The site on this cytoplasmic protein from the Telluria group poses a mixed chemical problem. Its helices expose leucines, methionines and side-chain-free glycines among charges of both signs, and a loop runs alongside. A binder has to cover the nonpolar patches while giving the nearby charges either a partner or access to water.

The target sequence is: MKTEVAQELSNQLSDILGQLDNSVRLVMENCKEEEFHSFREGIGKVMGALVLDVMEPLYATNPEVKPADYA

The starting binder, a nanobody, is: QVQLQESGGGLVQPGGSLRLSCTASESDISIIFVGWYRQISGKERELVARINVRTDDTDYSDSVKGRFTITRDNTKNTVYLQMNSLKRGDTAVYYCNALRVRNHQLVGIWGQGTQVTVSS

Predicted structure:
Amino acid sequence: MKTEVAQELSNQLSDILGQLDNSVRLVMENCKEEEFHSFREGIGKVMGALVLDVMEPLYATNPEVKPADYA
Amino acid sequence: QVQLQESGGGLVQPGGSLRLSCTASESDISIIFVGWYRQISGKERELVARINVRTDDTDYSDSVKGRFTITRDNTKNTVYLQMNSLKRGDTAVYYCNALRVRNHQLVGIWGQGTQVTVSS
């Protein structure tokens, strides 16, 4: 895939990952502990799949868009 | 700033066992994965095992499946790698890595590494 498309995807996916994390923080700050742990686990599955099944394959085929601090 | 400290490396005979520890300097709810990577001399750093700290789902490289086990103790901010049935080919520097989200970016944190040497 062209580098400019891969870079835009990396930016969009990183923003999505950040919004998922922000939703967990919203529940942490406003909901019962049981609701927080349940929601965090559910979102954790989504974030895990996003990183492993989408972002890592993108970085394997387009290493130039991999964040500098990424593993 | 979260920092990672590895420990538990050393010299062991083939067939022996070691347990590595990776302790975070503070709790960080933004962490998604903690994993162990290794660098065999003259090779690129490679994944050994990782755990999703939000779900406890684990992932292992084929070369260590059935021999190594990753676990965590959330009360101590610590992840462990139990290494059984060690082989000379497991000799490497082992690094802990934490993958987290900061400012809508995926960011990795690395420890300094701990040497594991398998030799008779």
């Amino acid at each position: 895939m062209k580098t400019e498309v891969a870079q835009e995807l990396s930016n969009q996916l990183s923003d999505i990952l950040g919004q998922l994390d922000n939703s967990v923080r919203l529940v942490m700050e406003n909901c019962k502990e049981e609701e927080f742990h349940s929601f965090r686990e559910g979102i954790g599955k989504v974030m895990g799949a996003l990183v492993l099944d989408v972002m890592e394959p993108l970085y394997a085929t387009n290493p130039e868009v991999k964040p500098a601090d990424y593993a | 700033q979260v920092q990672l400290q590895e420990s538990g490396g050393g010299l062991v005979q083939p067939g022996g066992s070691l347990r590595l520890s990776c302790t975070a300097s503070e709790s960080d709810i933004s962490i998604i994965f903690v994993g162990w990577y290794r660098q065999i001399s003259g090779k690129e750093r490679e994944l050994v095992a990782r755990i999703n700290v939000r779900t406890d789902d684990t992932d292992y490289s084929d070369s260590v499946k059935g021999r190594f086990t990753i676990t965590r103790d959330n009360t101590k901010n610590t992840v462990y790698l139990q290494m059984n049935s060690l082989k000379r080919g497991d000799t490497a520097v082992y690094y802990c890595n934490a993958l987290r989200v900061r400012n809508h970016q995926l960011v990795g944190i690395w420890g300094q590494g701990t040497q594991v040497t398998v030799s008779s």

Nothing here was measured; all structures and outcomes are computed predictions. Numbering is sequential along each chain and follows no antibody scheme. Each round makes its replacements on the template, meaning the best design so far.

Round 1 combines p.Ser30Thr in CDR1 with p.Arg54Tyr in CDR2, and according to the prediction the variant binds worse than the template. Arg54 forms a salt bridge with the target's Asp21 and lies against Arg40, Gly44 and Met47, despite sharing Arg40's charge. Tyrosine loses the bridge and Met47, perhaps because a rigid ring follows this surface less well than a flexible chain. Thr30, like serine, only grazes the target, but its effect cannot be separated out.

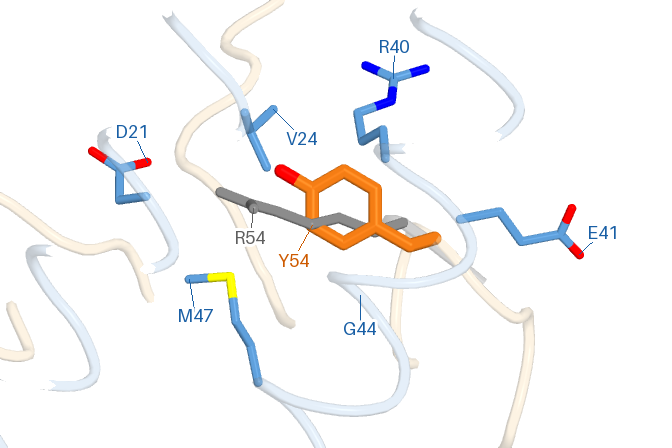
The p.Arg54Tyr replacement near target Asp21, Arg40, Gly44 and Met47, with the old side chain gray, the new one orange and target residues blue. The close-ups each come from a single predicted structure, whose polar contacts are dashed; the discussion ignores those that don't recur across predictions.

Round 2 tries p.Ile29Lys in CDR1 and p.Arg102Lys in CDR3. Our model suggests that the pair leaves recognition about the same. Ile29 rests against the target's Arg25 and Met28; lysine gives up those contacts but gains a backbone hydrogen bond to Arg40, possibly an even trade. Neither residue at binder position 102 engages the target consistently.

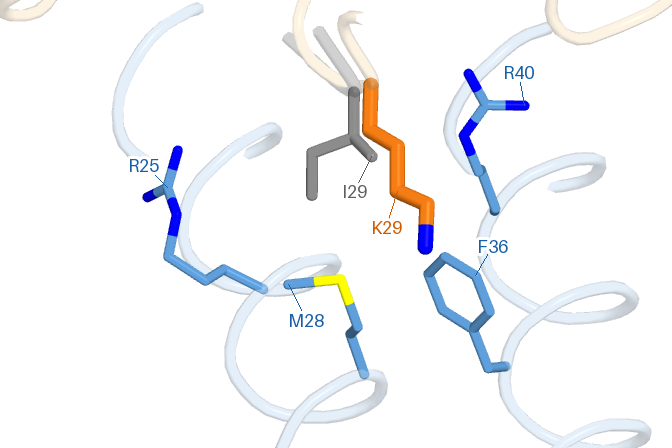
The p.Ile29Lys replacement with target Arg25, Met28, Phe36 and Arg40.

In round 3, p.Thr55Arg in CDR2 and p.Leu106Tyr in CDR3 sharply decrease the predicted affinity. The variant cannot be placed reliably, so only the old contacts offer clues. Thr55 sits against the target's Gly44 and Lys45, where arginine would add bulk and like charge. Leu106 occupies a hydrophobic patch of target Leu17, Val51, Met55 and Tyr70, which a phenol ring might crowd.

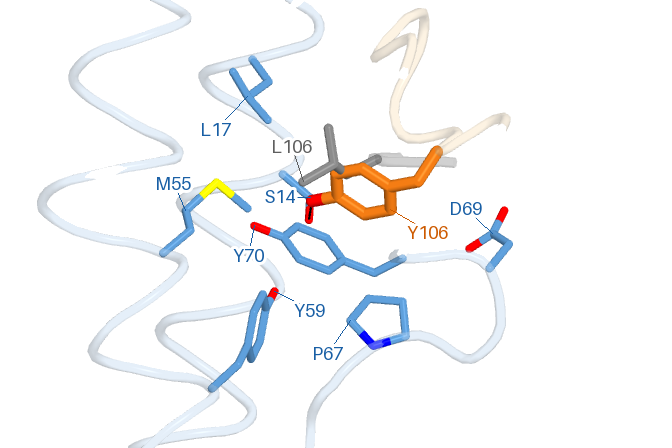
The p.Leu106Tyr replacement among target Leu17, Met55, Tyr59 and Tyr70.

The binder of round 4, bearing only p.Arg50Tyr in CDR2, is predicted to underperform the template by a wide margin. Arg50 makes a salt bridge with the target's Glu56, whereas tyrosine leans on Leu52 instead. With just one replacement the inference is fairly direct: a nonpolar contact does not repay the lost charge pair.

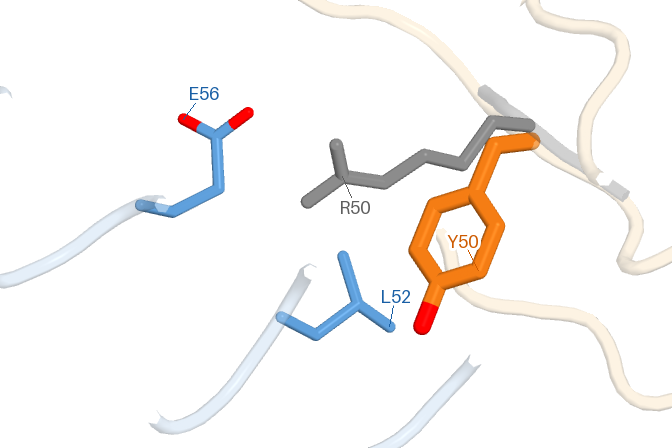
The p.Arg50Tyr replacement beside target Leu52 and Glu56.

When it comes to p.Ser30His with p.Arg50Glu, in round 5, modelled binding gets much worse. No dependable arrangement of the complex emerges. Glutamate would put a negative charge opposite the target's Glu56, turning attraction into repulsion. That is the likelier cause, although histidine in place of the peripheral Ser30 may contribute.

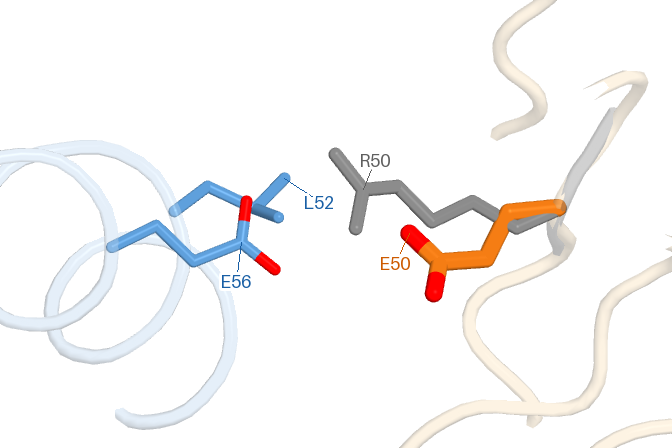
The p.Arg50Glu variant laid onto the template's pose, with target Leu52 and Glu56.

For predicted binding, round 6's CDR3 pair, p.Leu106Ile and p.Gly108Pro, is strongly detrimental. Isoleucine reaches the same target residues as leucine. Proline touches the target's Tyr70 and Ala71 but loses glycine's backbone-to-backbone hydrogen bond with Asp69, and the binder's Leu99 and His104 also shed contacts. Proline has no amide hydrogen and restricts the backbone, making it the more obvious suspect, though neither replacement is tested alone.

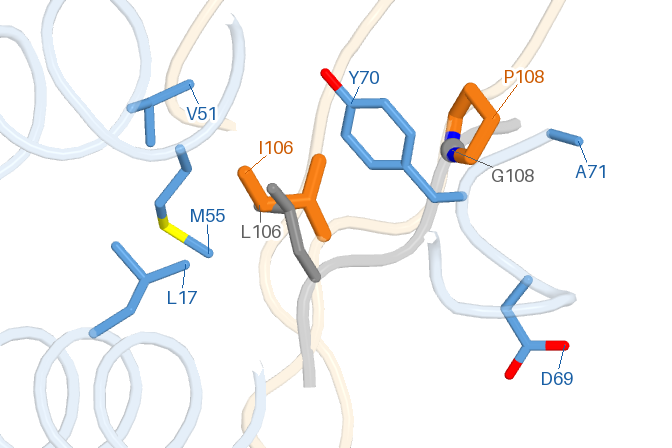
The p.Leu106Ile and p.Gly108Pro replacements with target Leu17, Val51, Met55 and Asp69 to Ala71.

Round 7 pairs p.Ile32Leu in CDR1 with p.Asn52Leu in CDR2, and the variant is predicted to bind worse than the template. Leu32 keeps isoleucine's contact with the target's Met47. Asn52 hydrogen-bonds to the backbone of target Gly44, which a leucine side chain cannot do. The binder's Leu52 settles against target Gly48 instead, while Phe33 loses its contact there. The missing hydrogen bond plausibly accounts for some of the cost.

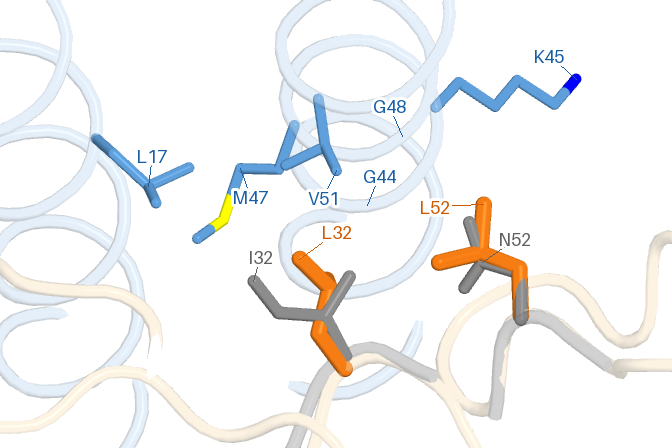
The p.Ile32Leu and p.Asn52Leu replacements near target Gly44, Met47 and Gly48.

Round 8 brings p.Arg50Thr and p.Arg102Phe, which our model suggests hinder recognition. Short, neutral threonine loses the salt bridge to the target's Glu56 and finds no other partner. Position 102 still makes no lasting contact, while the binder's Leu99 and Trp110 slip from target Tyr70 and Ala71. The result again points toward the charge pair.

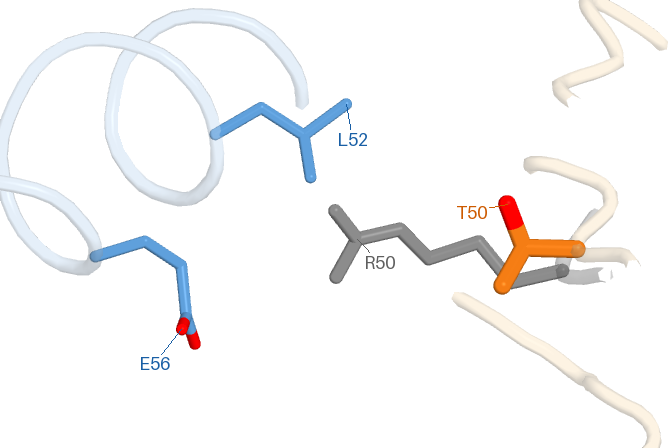
The p.Arg50Thr replacement with target Leu52 and Glu56.

Within CDR1, round 9's p.Asp28Thr and p.Ile29Leu increase the predicted affinity. Leu29 keeps the target's Met28, lets go of Arg25 and gains a backbone hydrogen bond to Arg40. Lys29 made that bond without an improvement, so holding Met28 as well may matter. Binder position 28 stays clear of the target, though removing its charge could also play a part. Both replacements are carried into the new template.

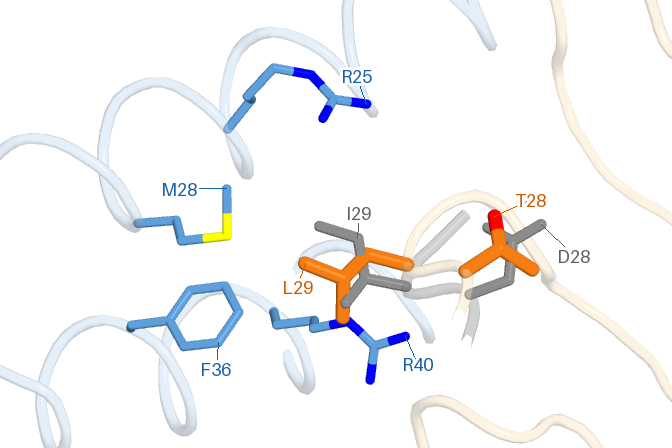
The p.Ile29Leu and p.Asp28Thr replacements near target Arg25, Met28, Phe36 and Arg40.

In round 10, the binder bearing p.Arg50Ser and, in CDR3, p.Asn97Tyr is expected to fall far short of the template. Its position on the target is too uncertain to read contacts from. Serine cannot supply the salt bridge to target Glu56, and tyrosine adds a large ring where Asn97 only brushes the target's Asp69 and Ala71. Either could be responsible.

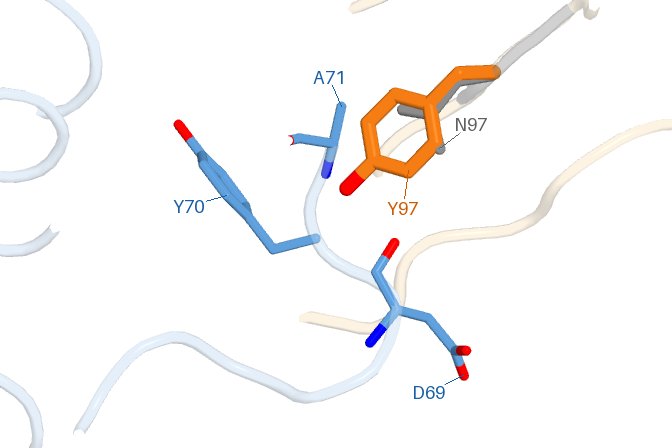
The p.Asn97Tyr variant laid onto the template's pose, with target Asp69, Tyr70 and Ala71.

With p.Ser30Lys and p.Leu106Tyr in round 11, computed binding gets much worse. Where serine skims the target's Asp21, lysine brings a positive charge close to Arg25. Tyr106 keeps leucine's hydrophobic partners and adds target Val51, while the binder's Trp110 loses a hydrogen bond to the Asp69 backbone. Repulsion is a reasonable explanation, but Tyr106 has now appeared in two heavy losses and may fit poorly despite its contacts.

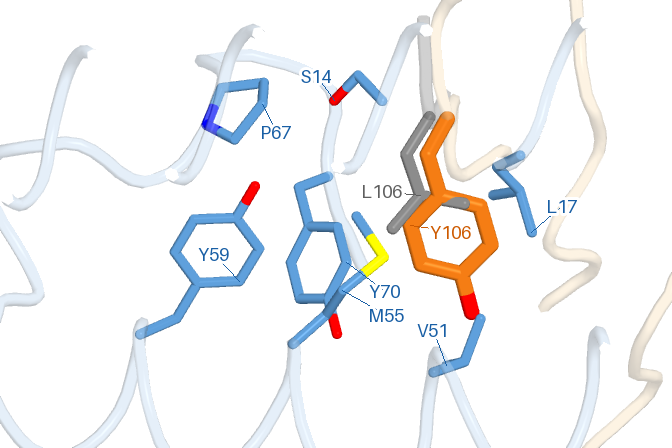
The p.Leu106Tyr replacement among target Leu17, Val51, Met55, Pro67 and Tyr70.

Round 12's CDR1 pair, p.Ile31Tyr and p.Phe33His, is roughly neutral for predicted binding. Binder position 31 hardly reaches the target's Arg40 with either side chain. His33 retains phenylalanine's contacts with target Val51 and Leu52 and drops Gly48, so a smaller, more polar ring seems adequate here. The template is unchanged.

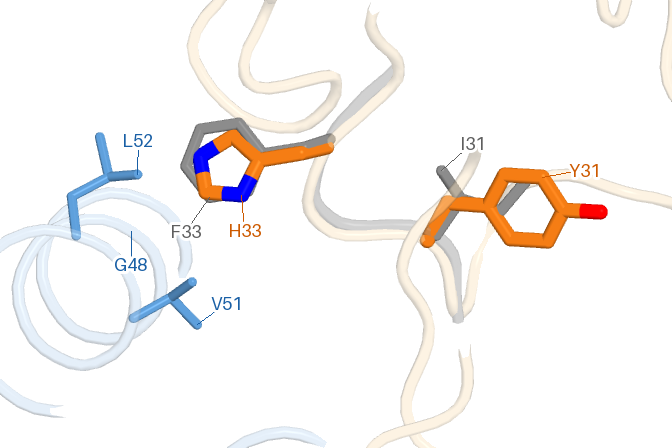
The p.Phe33His and p.Ile31Tyr replacements, with target Gly48, Val51 and Leu52.

According to the prediction, round 13's variant, with p.Thr55Ser and the CDR3 replacement p.Val101Pro, binds worse than the template. Thr55 now touches the target's Glu41, Gly44 and Lys45; serine, a methyl group smaller, keeps only Lys45. Pro101 holds valine's contact with target Leu17 and adds Asp21, but the binder's His104 loses its hydrogen bond to Asn22. Thinner packing and an altered loop could each contribute.

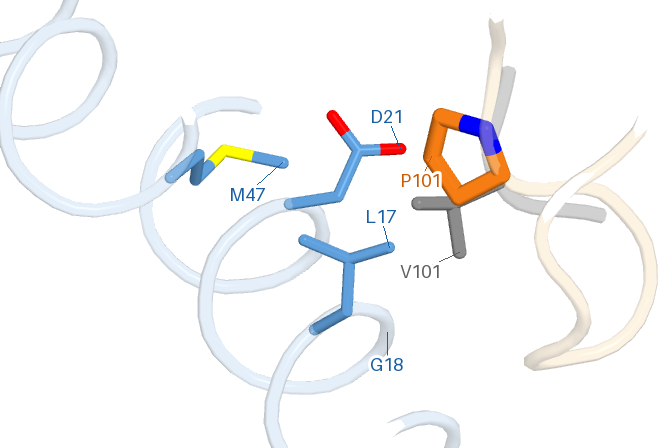
The p.Val101Pro replacement with target Leu17, Gly18, Asp21 and Met47.

Round 14 combines p.Ser30Asn with p.Thr55Ser, and our model suggests that they hinder recognition. Ser55 again loses the target's Glu41 and Gly44, and Asn30 gives up serine's faint contact with Asp21. A new salt bridge from the binder's Asp57 to target Lys45 does not rescue the variant. Two losses sharing Ser55 suggest that threonine's methyl group is useful, although neither isolates it.

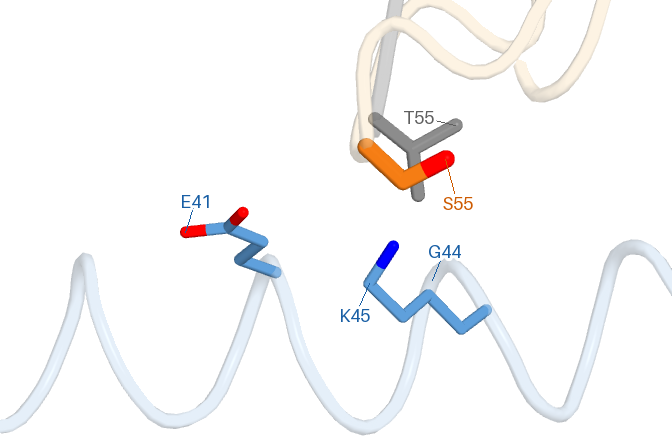
The p.Thr55Ser replacement beside target Glu41, Gly44 and Lys45.

In round 15, the single change p.Val101Ile increases the binder's predicted affinity. Isoleucine lies against the target's Leu17 just as valine does, and the binder's Leu106 picks up target Pro67. The extra carbon probably fills the hydrophobic space more completely, though the contacts alone say little. Ile101 joins the template.

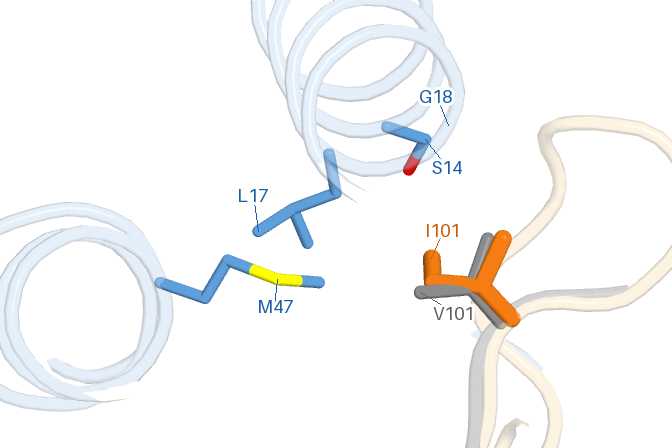
The p.Val101Ile replacement with target Ser14, Leu17, Gly18 and Met47.

The binder of round 16, bearing p.Ser30Gly and p.Arg54Met, is predicted to outperform the template. Methionine gives up the salt bridge to the target's Asp21 but escapes the repulsion from Arg40, keeps the packing against Arg40, Gly44 and Met47, and adds Ile43. Tyr54 also shed the charge yet lost Met47, so flexible nonpolar reach may be the difference. Gly30 lightly touches target Asp21 and Arg25, where serine had no consistent contact in this template. The binder's Leu29 regains Arg25 and Val53 makes a backbone hydrogen bond to Arg40, though framework Arg72 now approaches that same charge. The credit cannot be divided, and both replacements are kept.

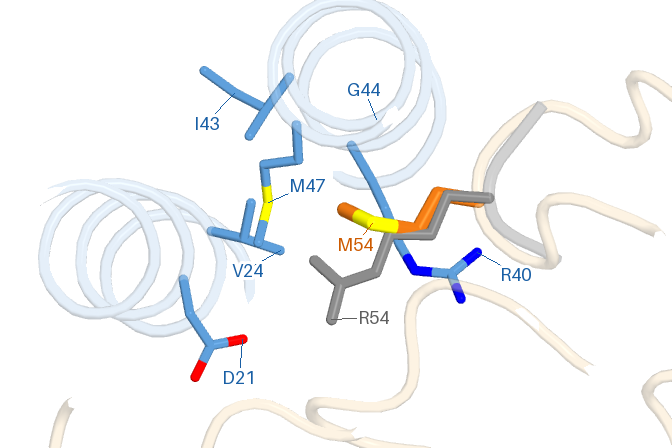
The p.Arg54Met replacement among target Asp21, Arg40, Ile43, Gly44 and Met47.

When it comes to p.Leu29Met with p.Gly30Tyr, in round 17, modelled binding gets far worse. Met29 keeps the target's Met28 and trades Arg25 for Phe36, while Tyr30 stacks against Arg25 and hydrogen-bonds to it. Meanwhile the binder's Val53 loses its bond to target Arg40, Leu99 leaves Val51, and Ile101 leaves Asp21. The added bulk may win local contacts by shifting the rest of the interface.

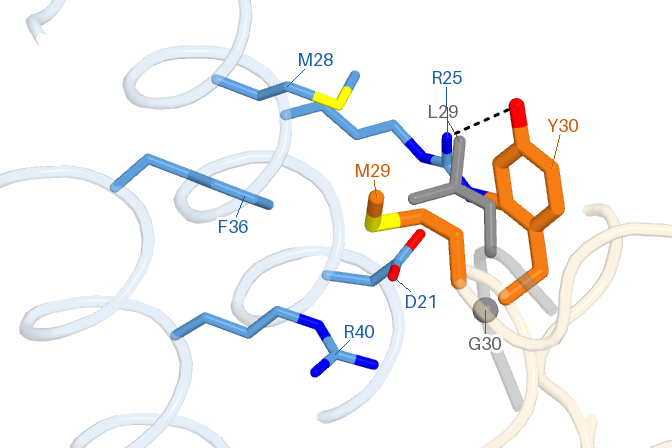
The p.Leu29Met and p.Gly30Tyr replacements with target Asp21, Arg25, Met28, Phe36 and Arg40.

The best design is therefore that of round 16, carrying p.Asp28Thr, p.Ile29Leu, p.Ser30Gly, p.Arg54Met and p.Val101Ile. It is predicted to bind far better than the starting nanobody, with a confidently modelled interface.

Its sequence is: QVQLQESGGGLVQPGGSLRLSCTASESTLGIIFVGWYRQISGKERELVARINVMTDDTDYSDSVKGRFTITRDNTKNTVYLQMNSLKRGDTAVYYCNALRIRNHQLVGIWGQGTQVTVSS

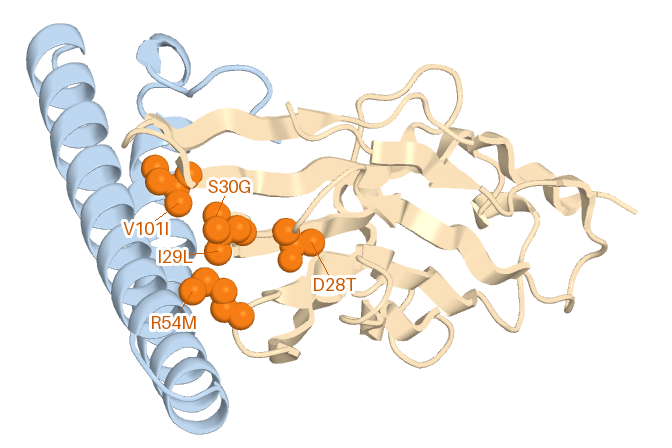
The whole final complex, with the target pale blue, the binder pale orange and the side chains that differ from the start as orange spheres.

For this target, the predictions favor well-fitted aliphatic side chains around a few polar anchors. On the binder, that means Ile101 and Leu106 against the target's Leu17 patch, Leu29 against Met28, and flexible, uncharged Met54 across Arg40, Ile43 and Met47. The clearest anchor is Arg50 opposite target Glu56, since every variant lacking it fares worse. The models also favor Asn52 and Thr55 beside target Gly44, a ring at binder position 33 over target Val51 and Leu52, and Gly108 where the two backbones meet, with Trp110 alongside.

They argue against anything larger than serine at binder position 30, tyrosine at 54 or 106, proline at 101 or 108, and added positive charge near the target's Arg25 or Lys45. Those cautions come from paired replacements, so they are less secure than the single-replacement evidence for keeping Arg50 and choosing Ile101.